Minibinder variants against a DUF6922 domain-containing protein

The binder covered a mixed surface of helices and loops on a DUF6922 domain-containing protein from Bacteroidota, where aromatic and other nonpolar side chains lay among charged ones. All structures and binding outcomes described here were computed, and none was measured.

Target sequence: MEKLTKNIPNLHPKFFWDFRFDSIDWDGGYKMVIARIVERGGQDQIDEIVRFYGREKVIKAVREEISFLPNYAIEDALKFFPELKKEEMHCYVNRKDKPYHWI

Starting binder, 92 residues: SGVRRLERLADEIERAINEEDVPEAARLIFEFIDVVGRMPLSEYTKERIRDKLHLLYWFASNIKDNPAVFRTFDREIYVELAREVARIIKQQ

A model of the two together, with the target as the first chain:
């Protein structure tokens, strides 16, 4: 039933068009992968990063480790992960001091 | 002139990327975004460039936080993104 992907997550390459896909470090680059999927992936891709990395690691990355998400992706992250509060997210807190909010 | 500054920054970004000067590439991209963010832009122009700025910020923040990922990016895309932003603003 489940397709087992040893050593790499089963994510669609279309989300990684700006990477050299064969060069992605899926273990060491987890923050980057999670951020991309939160920004541009759907629920099926979210479920896969949770399966591959574990829910605790994904939540920690989104809350504390990811430096940037656009505003719409922050809102989507709150929907994907009800455990999160916007005020706890590093990527949100860091944006409040910028002189421009429309980006 | 803000557009000329953006064009110079895009050239500097390309140079830093080609030289693999990762801290400088990130710094220049953040400066580029800051300059754009402060400009008096129409809502139409903002809409046209917003996603491009998100990708630029994404790239800069990742290579700043983890320089080892620099070579995993298709970096020419980001040089072109910066130039496209400048071009769109110039046409405003």
């Amino acid at each position: 039933m489940e397709k087992l992907t040893k050593n790499i997550p089963n994510l669609h390459p279309k989300f990684f068009w700006d990477f050299r896909f064969d060069s992605i470090d899926w273990d060491g680059g987890y923050k980057m992968v999670i951020a991309r999927i939160v920004e541009r992936g759907g629920q099926d891709q979210i479920d896969e990063i949770v399966r591959f990395y574990g829910r605790e690691k994904v939540i920690k990355a989104v809350r504390e480790e990811i430096s940037f998400l656009p505003n719409y992706a922050i809102e989507d992250a709150l929907k994907f992960f009800p455990e999160l509060k916007k005020e706890e997210m590093h990527c949100y807190v860091n944006r409040k001091d910028k002189p421009y909010h429309w980006i | 002139s803000g557009v000329r500054r953006l064009e110079r920054l895009a050239d500097e970004i390309e140079r830093a990327i080609n030289e693999e000067d990762v801290p400088e590439a990130a710094r220049l991209i953040f400066e580029f975004i800051d300059v754009v963010g402060r400009m008096p832009l129409s809502e139409y122009t903002k809409e046209r460039i917003r996603d491009k700025l998100h990708l630029l910020y994404w790239f800069a923040s990742n290579i700043k936080d983890n320089p080892a990922v620099f070579r995993t990016f298709d970096r020419e895309i980001y040089v072109e993104l910066a130039r496209e932003v400048a071009r769109i603003i110039k046409q405003q």

Each mutant was made from the working design, the best up to that point, and compared with it. Edits always refer to the binder, and target residues are marked as such.

The first mutant was H54->I/I77->M. In helix 3, H54 lay against target F68, P70 and I103 and hydrogen-bonded to the backbone of the last, while I77 in helix 5 touched target D18. Under these edits, predicted binding was essentially unaffected. I54 kept target P70 and I103 without the hydrogen bond, M77 still met target D18, and binder T72 gained contact with target F19 and I24. The gains may have offset the losses. Neither edit was kept.

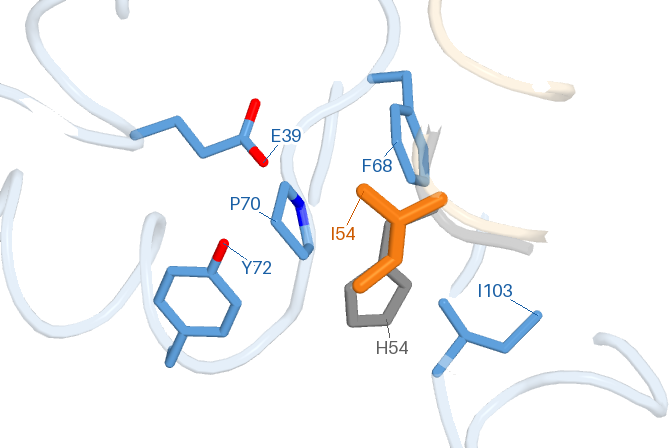
H54->I is shown with target F68, P70 and I103, the old side chain in gray, the new one in orange and target residues in blue. Each close-up shows one of several predicted models, with close polar atoms joined by dashes; the discussion ignores those that don't recur across predictions.

D34->E/F73->S changed a helix 2 aspartate beside target Y100 and a loop phenylalanine resting on target F19 and M32. Modelled binding stayed put, and the working design stood. E34 retained its neighbour, whereas S73 reached only target F19. Elsewhere, binder N66 formed a hydrogen bond to the backbone of target G28 and binder V69 met target F19, which perhaps made up for the missing ring.

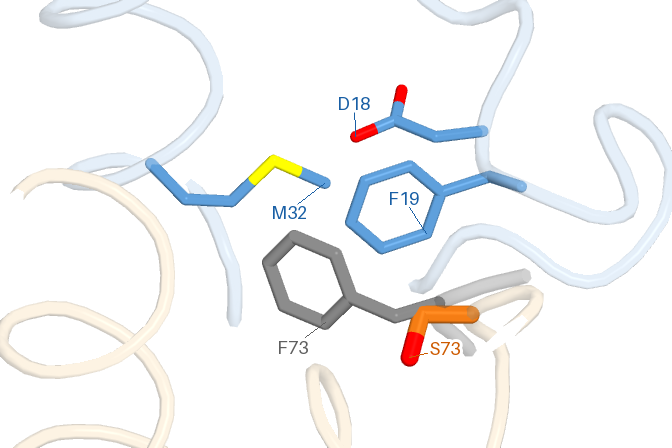
F73->S is shown with target D18, F19 and M32.

In Y57->A/R71->P, the helix 3 tyrosine had leaned on target F68, and the helix 4 arginine had only grazed target R20. This form was predicted to perform better than the working design. A57 still touched target F68, P71 brushed target R20 and S23, and binder D34 gained target P99. A smaller residue may have let helix 3 settle more easily, or proline may have stiffened the local backbone, but the two effects were not separated. Both edits were carried forward.

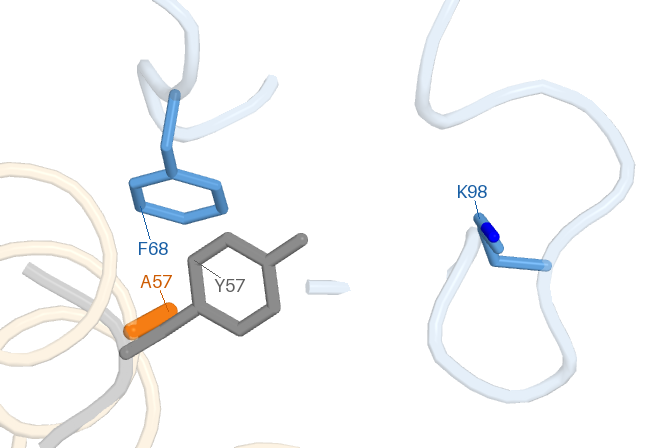
Y57->A is shown with target F68 and K98.

D65->Q replaced a helix 3 aspartate that hydrogen-bonded to target S67. With it in place, computed binding stayed level. Glutamine preserved that bond and added one to the backbone of target E65, suggesting that the site needed a hydrogen-bonding partner more than a negative charge. The working design retained D65.

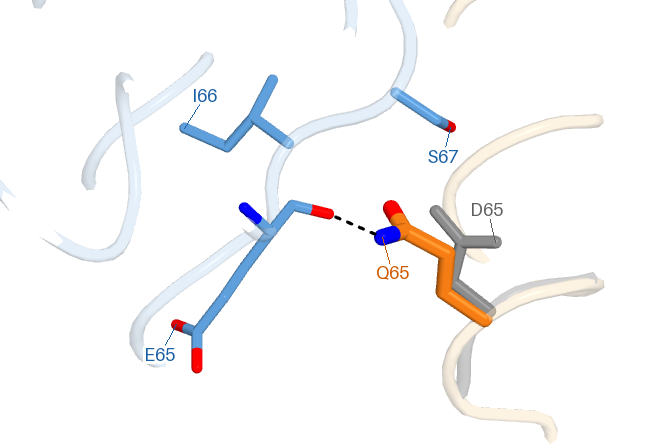
D65->Q is shown with target E65, I66 and S67.

D34->V altered the helix 2 residue that now touched target P99 and Y100. By prediction, it left the binder holding the target about as tightly, and it was not kept. Valine contacted only target Y100, so neither the carboxylate nor the contact with the proline appeared to contribute much.

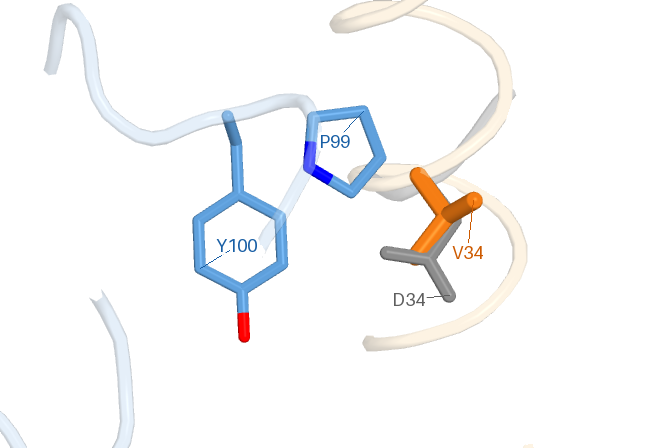
D34->V is shown with target P99 and Y100.

L41->M exchanged a loop leucine that only skimmed target W102 in the working design. Recognition of the target was expected to continue unaltered. Methionine found no lasting contact, and binder D34 lost target Y100, apparently at little cost in this peripheral region. Leucine stayed.

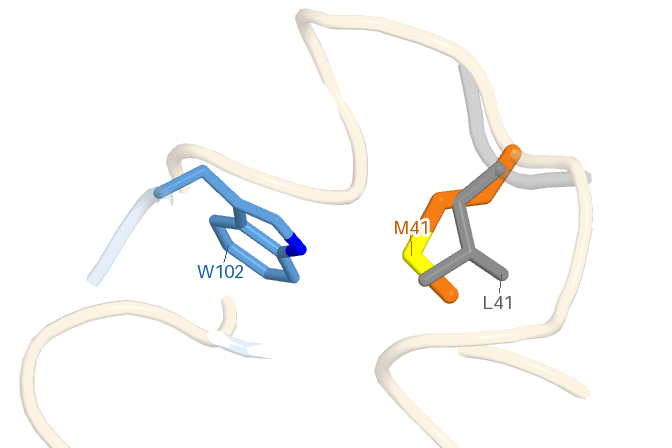
L41->M is shown with target W102.

L53->R/I77->E put charges where L53 in helix 3 had lain against target W102 and I103, and where I77 had touched target D18. Under this pair, predicted binding was worse. R53 kept only target I103, and E77 had no stable partner. Binder D34, R38 and K46 also parted from target Y100, P99 and W102, respectively. Arginine probably suited the nonpolar patch poorly, and glutamate may have been repelled by target D18. Either could have accounted for the decline, and both were dropped.

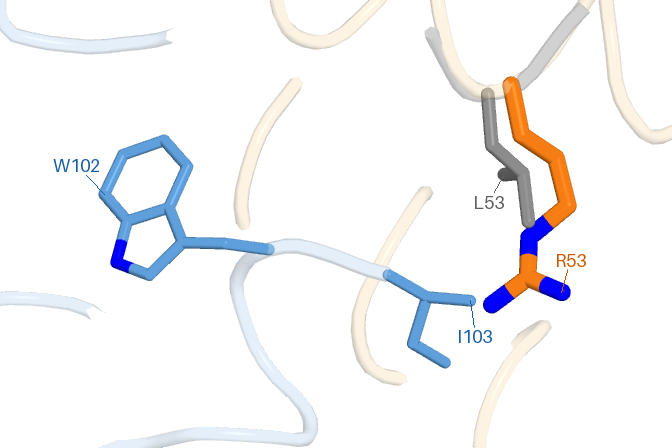
L53->R is shown with target W102 and I103.

K46->R/A57->Y changed two helix 3 residues, the lysine next to target W102 and the alanine next to target F68. Modelled binding went down, and the pair was set aside. R46 held the same contact, while the restored tyrosine reached target F68, R95, Y100 and I103. Binder W58 gained a hydrogen bond to target D18, but binder D34 lost target P99 and Y100. The bulky ring may have shifted the binder's seating despite its added contacts, although an effect of R46 could not be excluded.

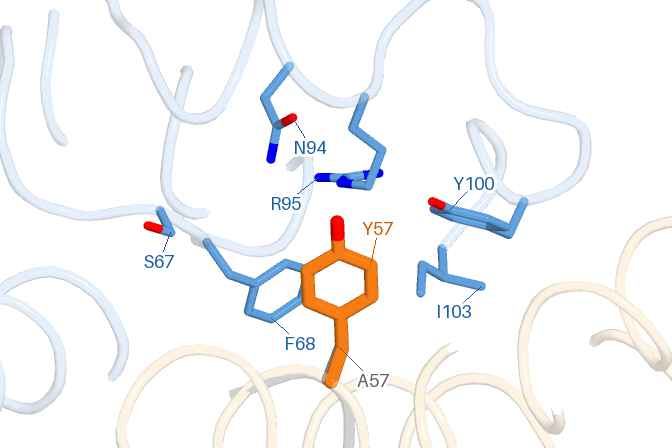
A57->Y is shown with target F68, R95, Y100 and I103.

Before L55->P/T72->Q, L55 in helix 3 touched target W17, and T72 in helix 4 touched target S23 and shared a backbone hydrogen bond with target R20. The mutant was predicted to perform on a par with the working design and was not adopted. P55 made no consistent contact, and binder D51 moved away from target E39 and R40. Q72 kept the backbone bond, met target I24 and hydrogen-bonded to the backbone of target D25. Those gains possibly balanced the strain that proline usually brings to a helix.

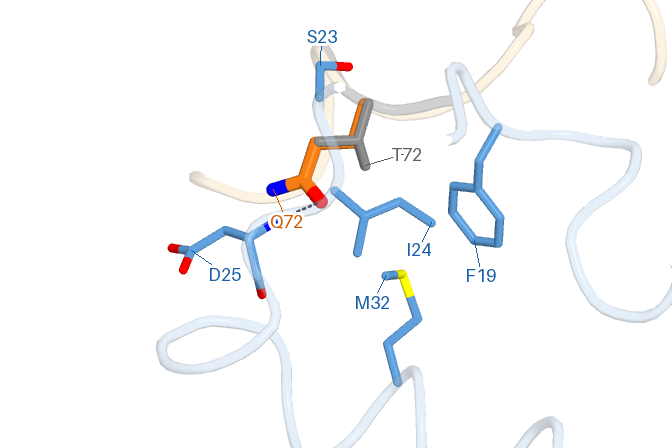
T72->Q is shown with target S23, I24 and D25.

D34->I placed a branched nonpolar side chain where aspartate had met target P99 and Y100. With it in place, computed binding held level, and D34 remained. Like valine, isoleucine touched only target Y100, again suggesting that this position was largely indifferent to charge.

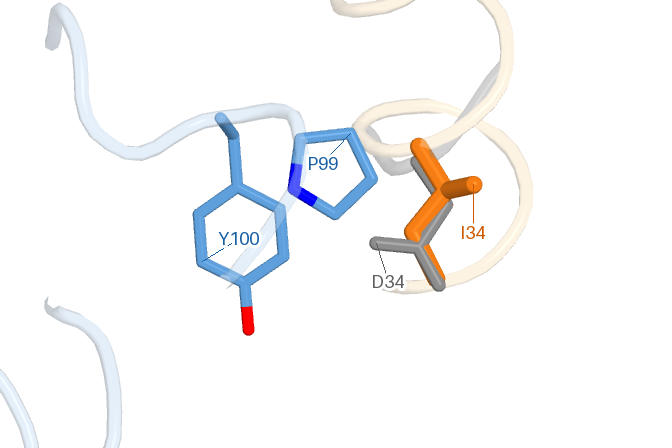
D34->I is shown with target P99 and Y100.

F73->Y added a hydroxyl to the loop ring that sat against target F19 and M32. The prediction was that it left the binder holding the target less tightly, so it was discarded. Y73 kept target F19, but both it and binder V69 lost target M32. The hydroxyl may have been awkward in this nonpolar spot. Since the serine mutant had also lost the methionine contact at position 73 without penalty, the wider disturbance involving binder V69 seemed the likelier cause.

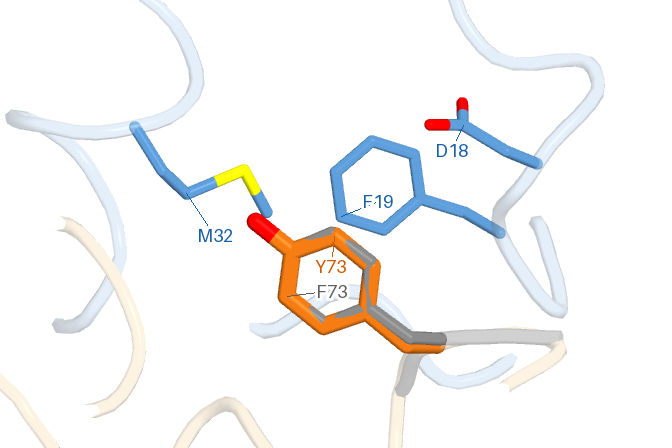
F73->Y is shown with target D18, F19 and M32.

D65->F substituted an aromatic ring for the aspartate bonded to target S67. Recognition of the target was expected to deteriorate sharply, and the edit was rejected. Phenylalanine lay against target S67 but could not hydrogen-bond to it, and binder D34 lost target Y100. Covering a polar hydroxyl with a large nonpolar group probably added to the cost of the missing bond.

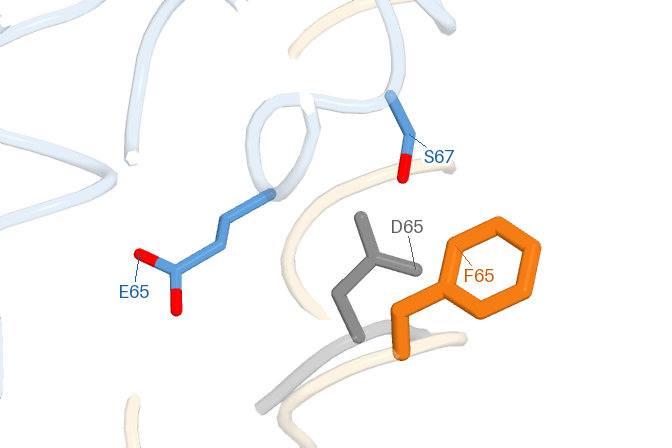
D65->F is shown with target E65 and S67.

D51->W replaced a helix 3 aspartate that formed a salt bridge with target R40 while sitting near the like charge of target E39. Under this edit, predicted binding was worse, and D51 stayed. Tryptophan rested against target R40 with no charge pairing. The bridge had also vanished in L55->P/T72->Q without a net penalty, so the bulk of the indole may have mattered along with the lost charge.

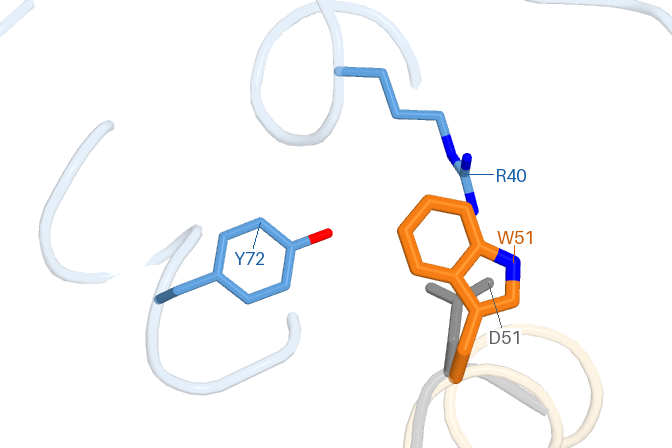
D51->W is shown with target R40 and Y72.

T72->S removed a methyl group from the helix 4 residue that touched target S23 and paired backbones with target R20. Modelled binding went up. Serine kept the backbone pairing and made a hydrogen bond to the backbone of target S23. The unbranched residue was probably freer to adopt a geometry suited to that bond. S72 joined the working design.

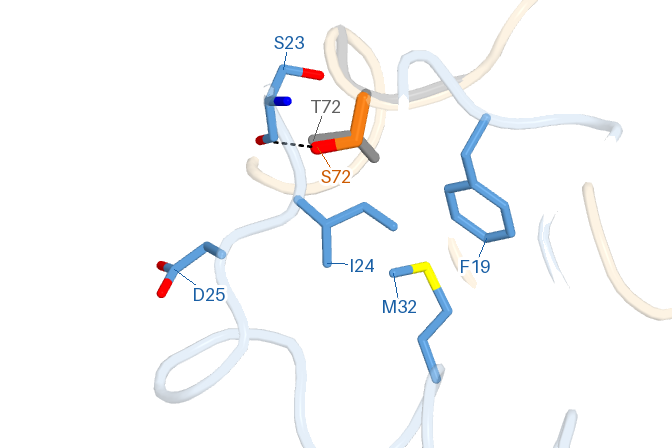
T72->S is shown with target S23, I24 and D25.

D51->V/F73->L changed both the salt-bridge partner of target R40 and the ring beside target F19 and M32. This form was predicted to perform far worse than the working design and was not kept. V51 had no steady partner, and L73 touched target D18 and F19 but not M32. Binder S72 traded its hydrogen bond to target S23 for simple contact, while binder N66 met target K31. Disturbing two parts of the interface at once may explain the size of the drop, but each edit's share was unknown.

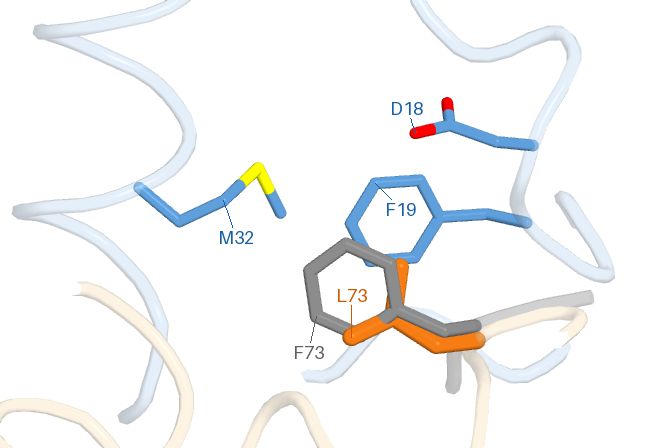
F73->L is shown with target D18, F19 and M32.

D65->S shortened the side chain that hydrogen-bonded to target S67. With serine in place, computed binding fell, and aspartate was retained. S65 lost the bond and only brushed target K31. Aspartate and glutamine had both made the bond, whereas serine and phenylalanine had not, so the position appeared to need reach as well as polarity.

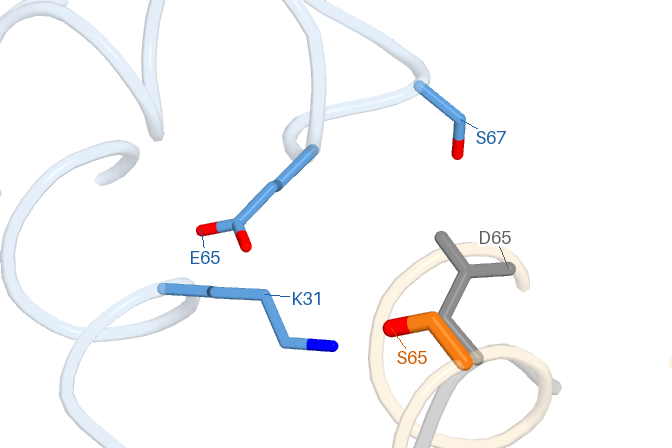
D65->S is shown with target K31, E65 and S67.

In R38->M/Y78->V, the helix 2 arginine had touched target P99, and the helix 5 tyrosine had lain against target D18 and hydrogen-bonded to it. By prediction, the pair left the binder holding the target far less tightly, and it was dropped. Neither new residue kept a lasting contact, and binder D74 no longer nestled against target D18. Stripping partners from that target aspartate was a plausible cause, though Y78->V was never tested alone.

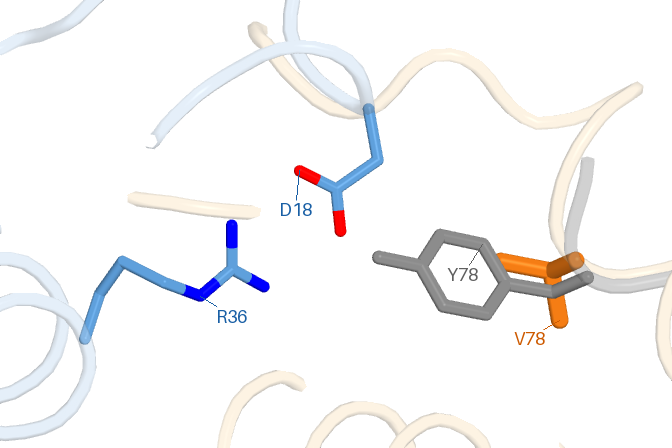
Y78->V is shown with target D18 and R36.

W58->F reduced the helix 3 aromatic that sat among target F19, M32, R36 and F68. Recognition of the target was expected to improve greatly. Phenylalanine kept target F19, M32 and R36 and exchanged target F68 for A35. Binder S72 gained target I24, and binder D51 was no longer close to the like charge of target E39. The smaller ring probably fitted this largely nonpolar site better and let its neighbours settle. The edit was kept.

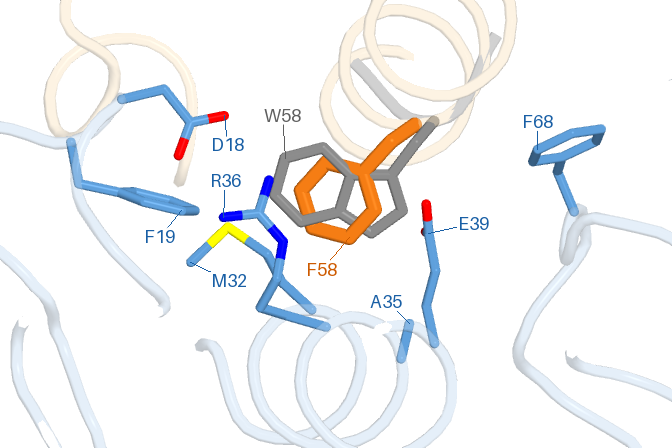
W58->F is shown with target F19, M32, A35, R36 and F68.

The best design overall was Y57->A/W58->F/R71->P/T72->S. Its interface was modelled with confidence, and its predicted binding ranked far above that of the starting binder.

Final sequence: SGVRRLERLADEIERAINEEDVPEAARLIFEFIDVVGRMPLSEYTKERIRDKLHLLAFFASNIKDNPAVFPSFDREIYVELAREVARIIKQQ

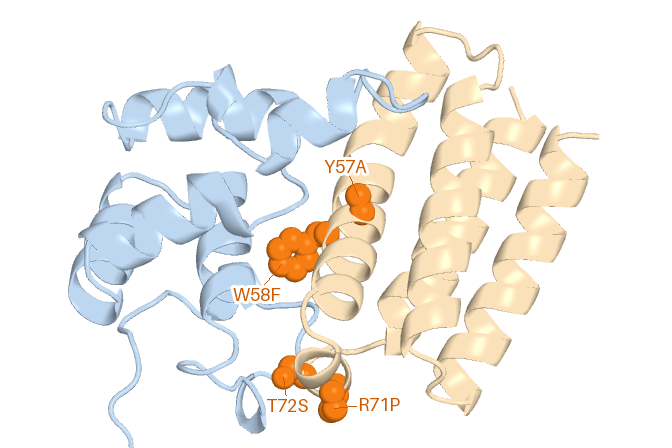
The whole final complex is shown with the target in pale blue, the binder in pale orange and side chains that differ from the start as orange spheres.

The predictions favored a binder built around phenylalanines at positions 58 and 73, both against target F19 and M32. Phenylalanine outranked tryptophan at 58 and tyrosine at 73, although serine at 73 was tolerated in one paired mutant. Around this nonpolar centre, they favored serine at 72 to bond with the target backbone, aspartate or glutamine at 65 to reach target S67, and aspartate at 51 opposite target R40. Evidence from paired edits alone also supported alanine at 57, proline at 71, leucine at 53 against target W102 and I103, and tyrosine at 78 bonded to target D18.

Binder position 34 accepted both acidic and nonpolar residues, and position 41 accepted methionine, with no predicted gain. The models argued against a short or bulky nonpolar residue at 65, tryptophan at 51 and a ring hydroxyl at 73. They also disfavored the combined introduction of charges at 53 and 77, and the joint loss of the contacts made by binder R38 and Y78.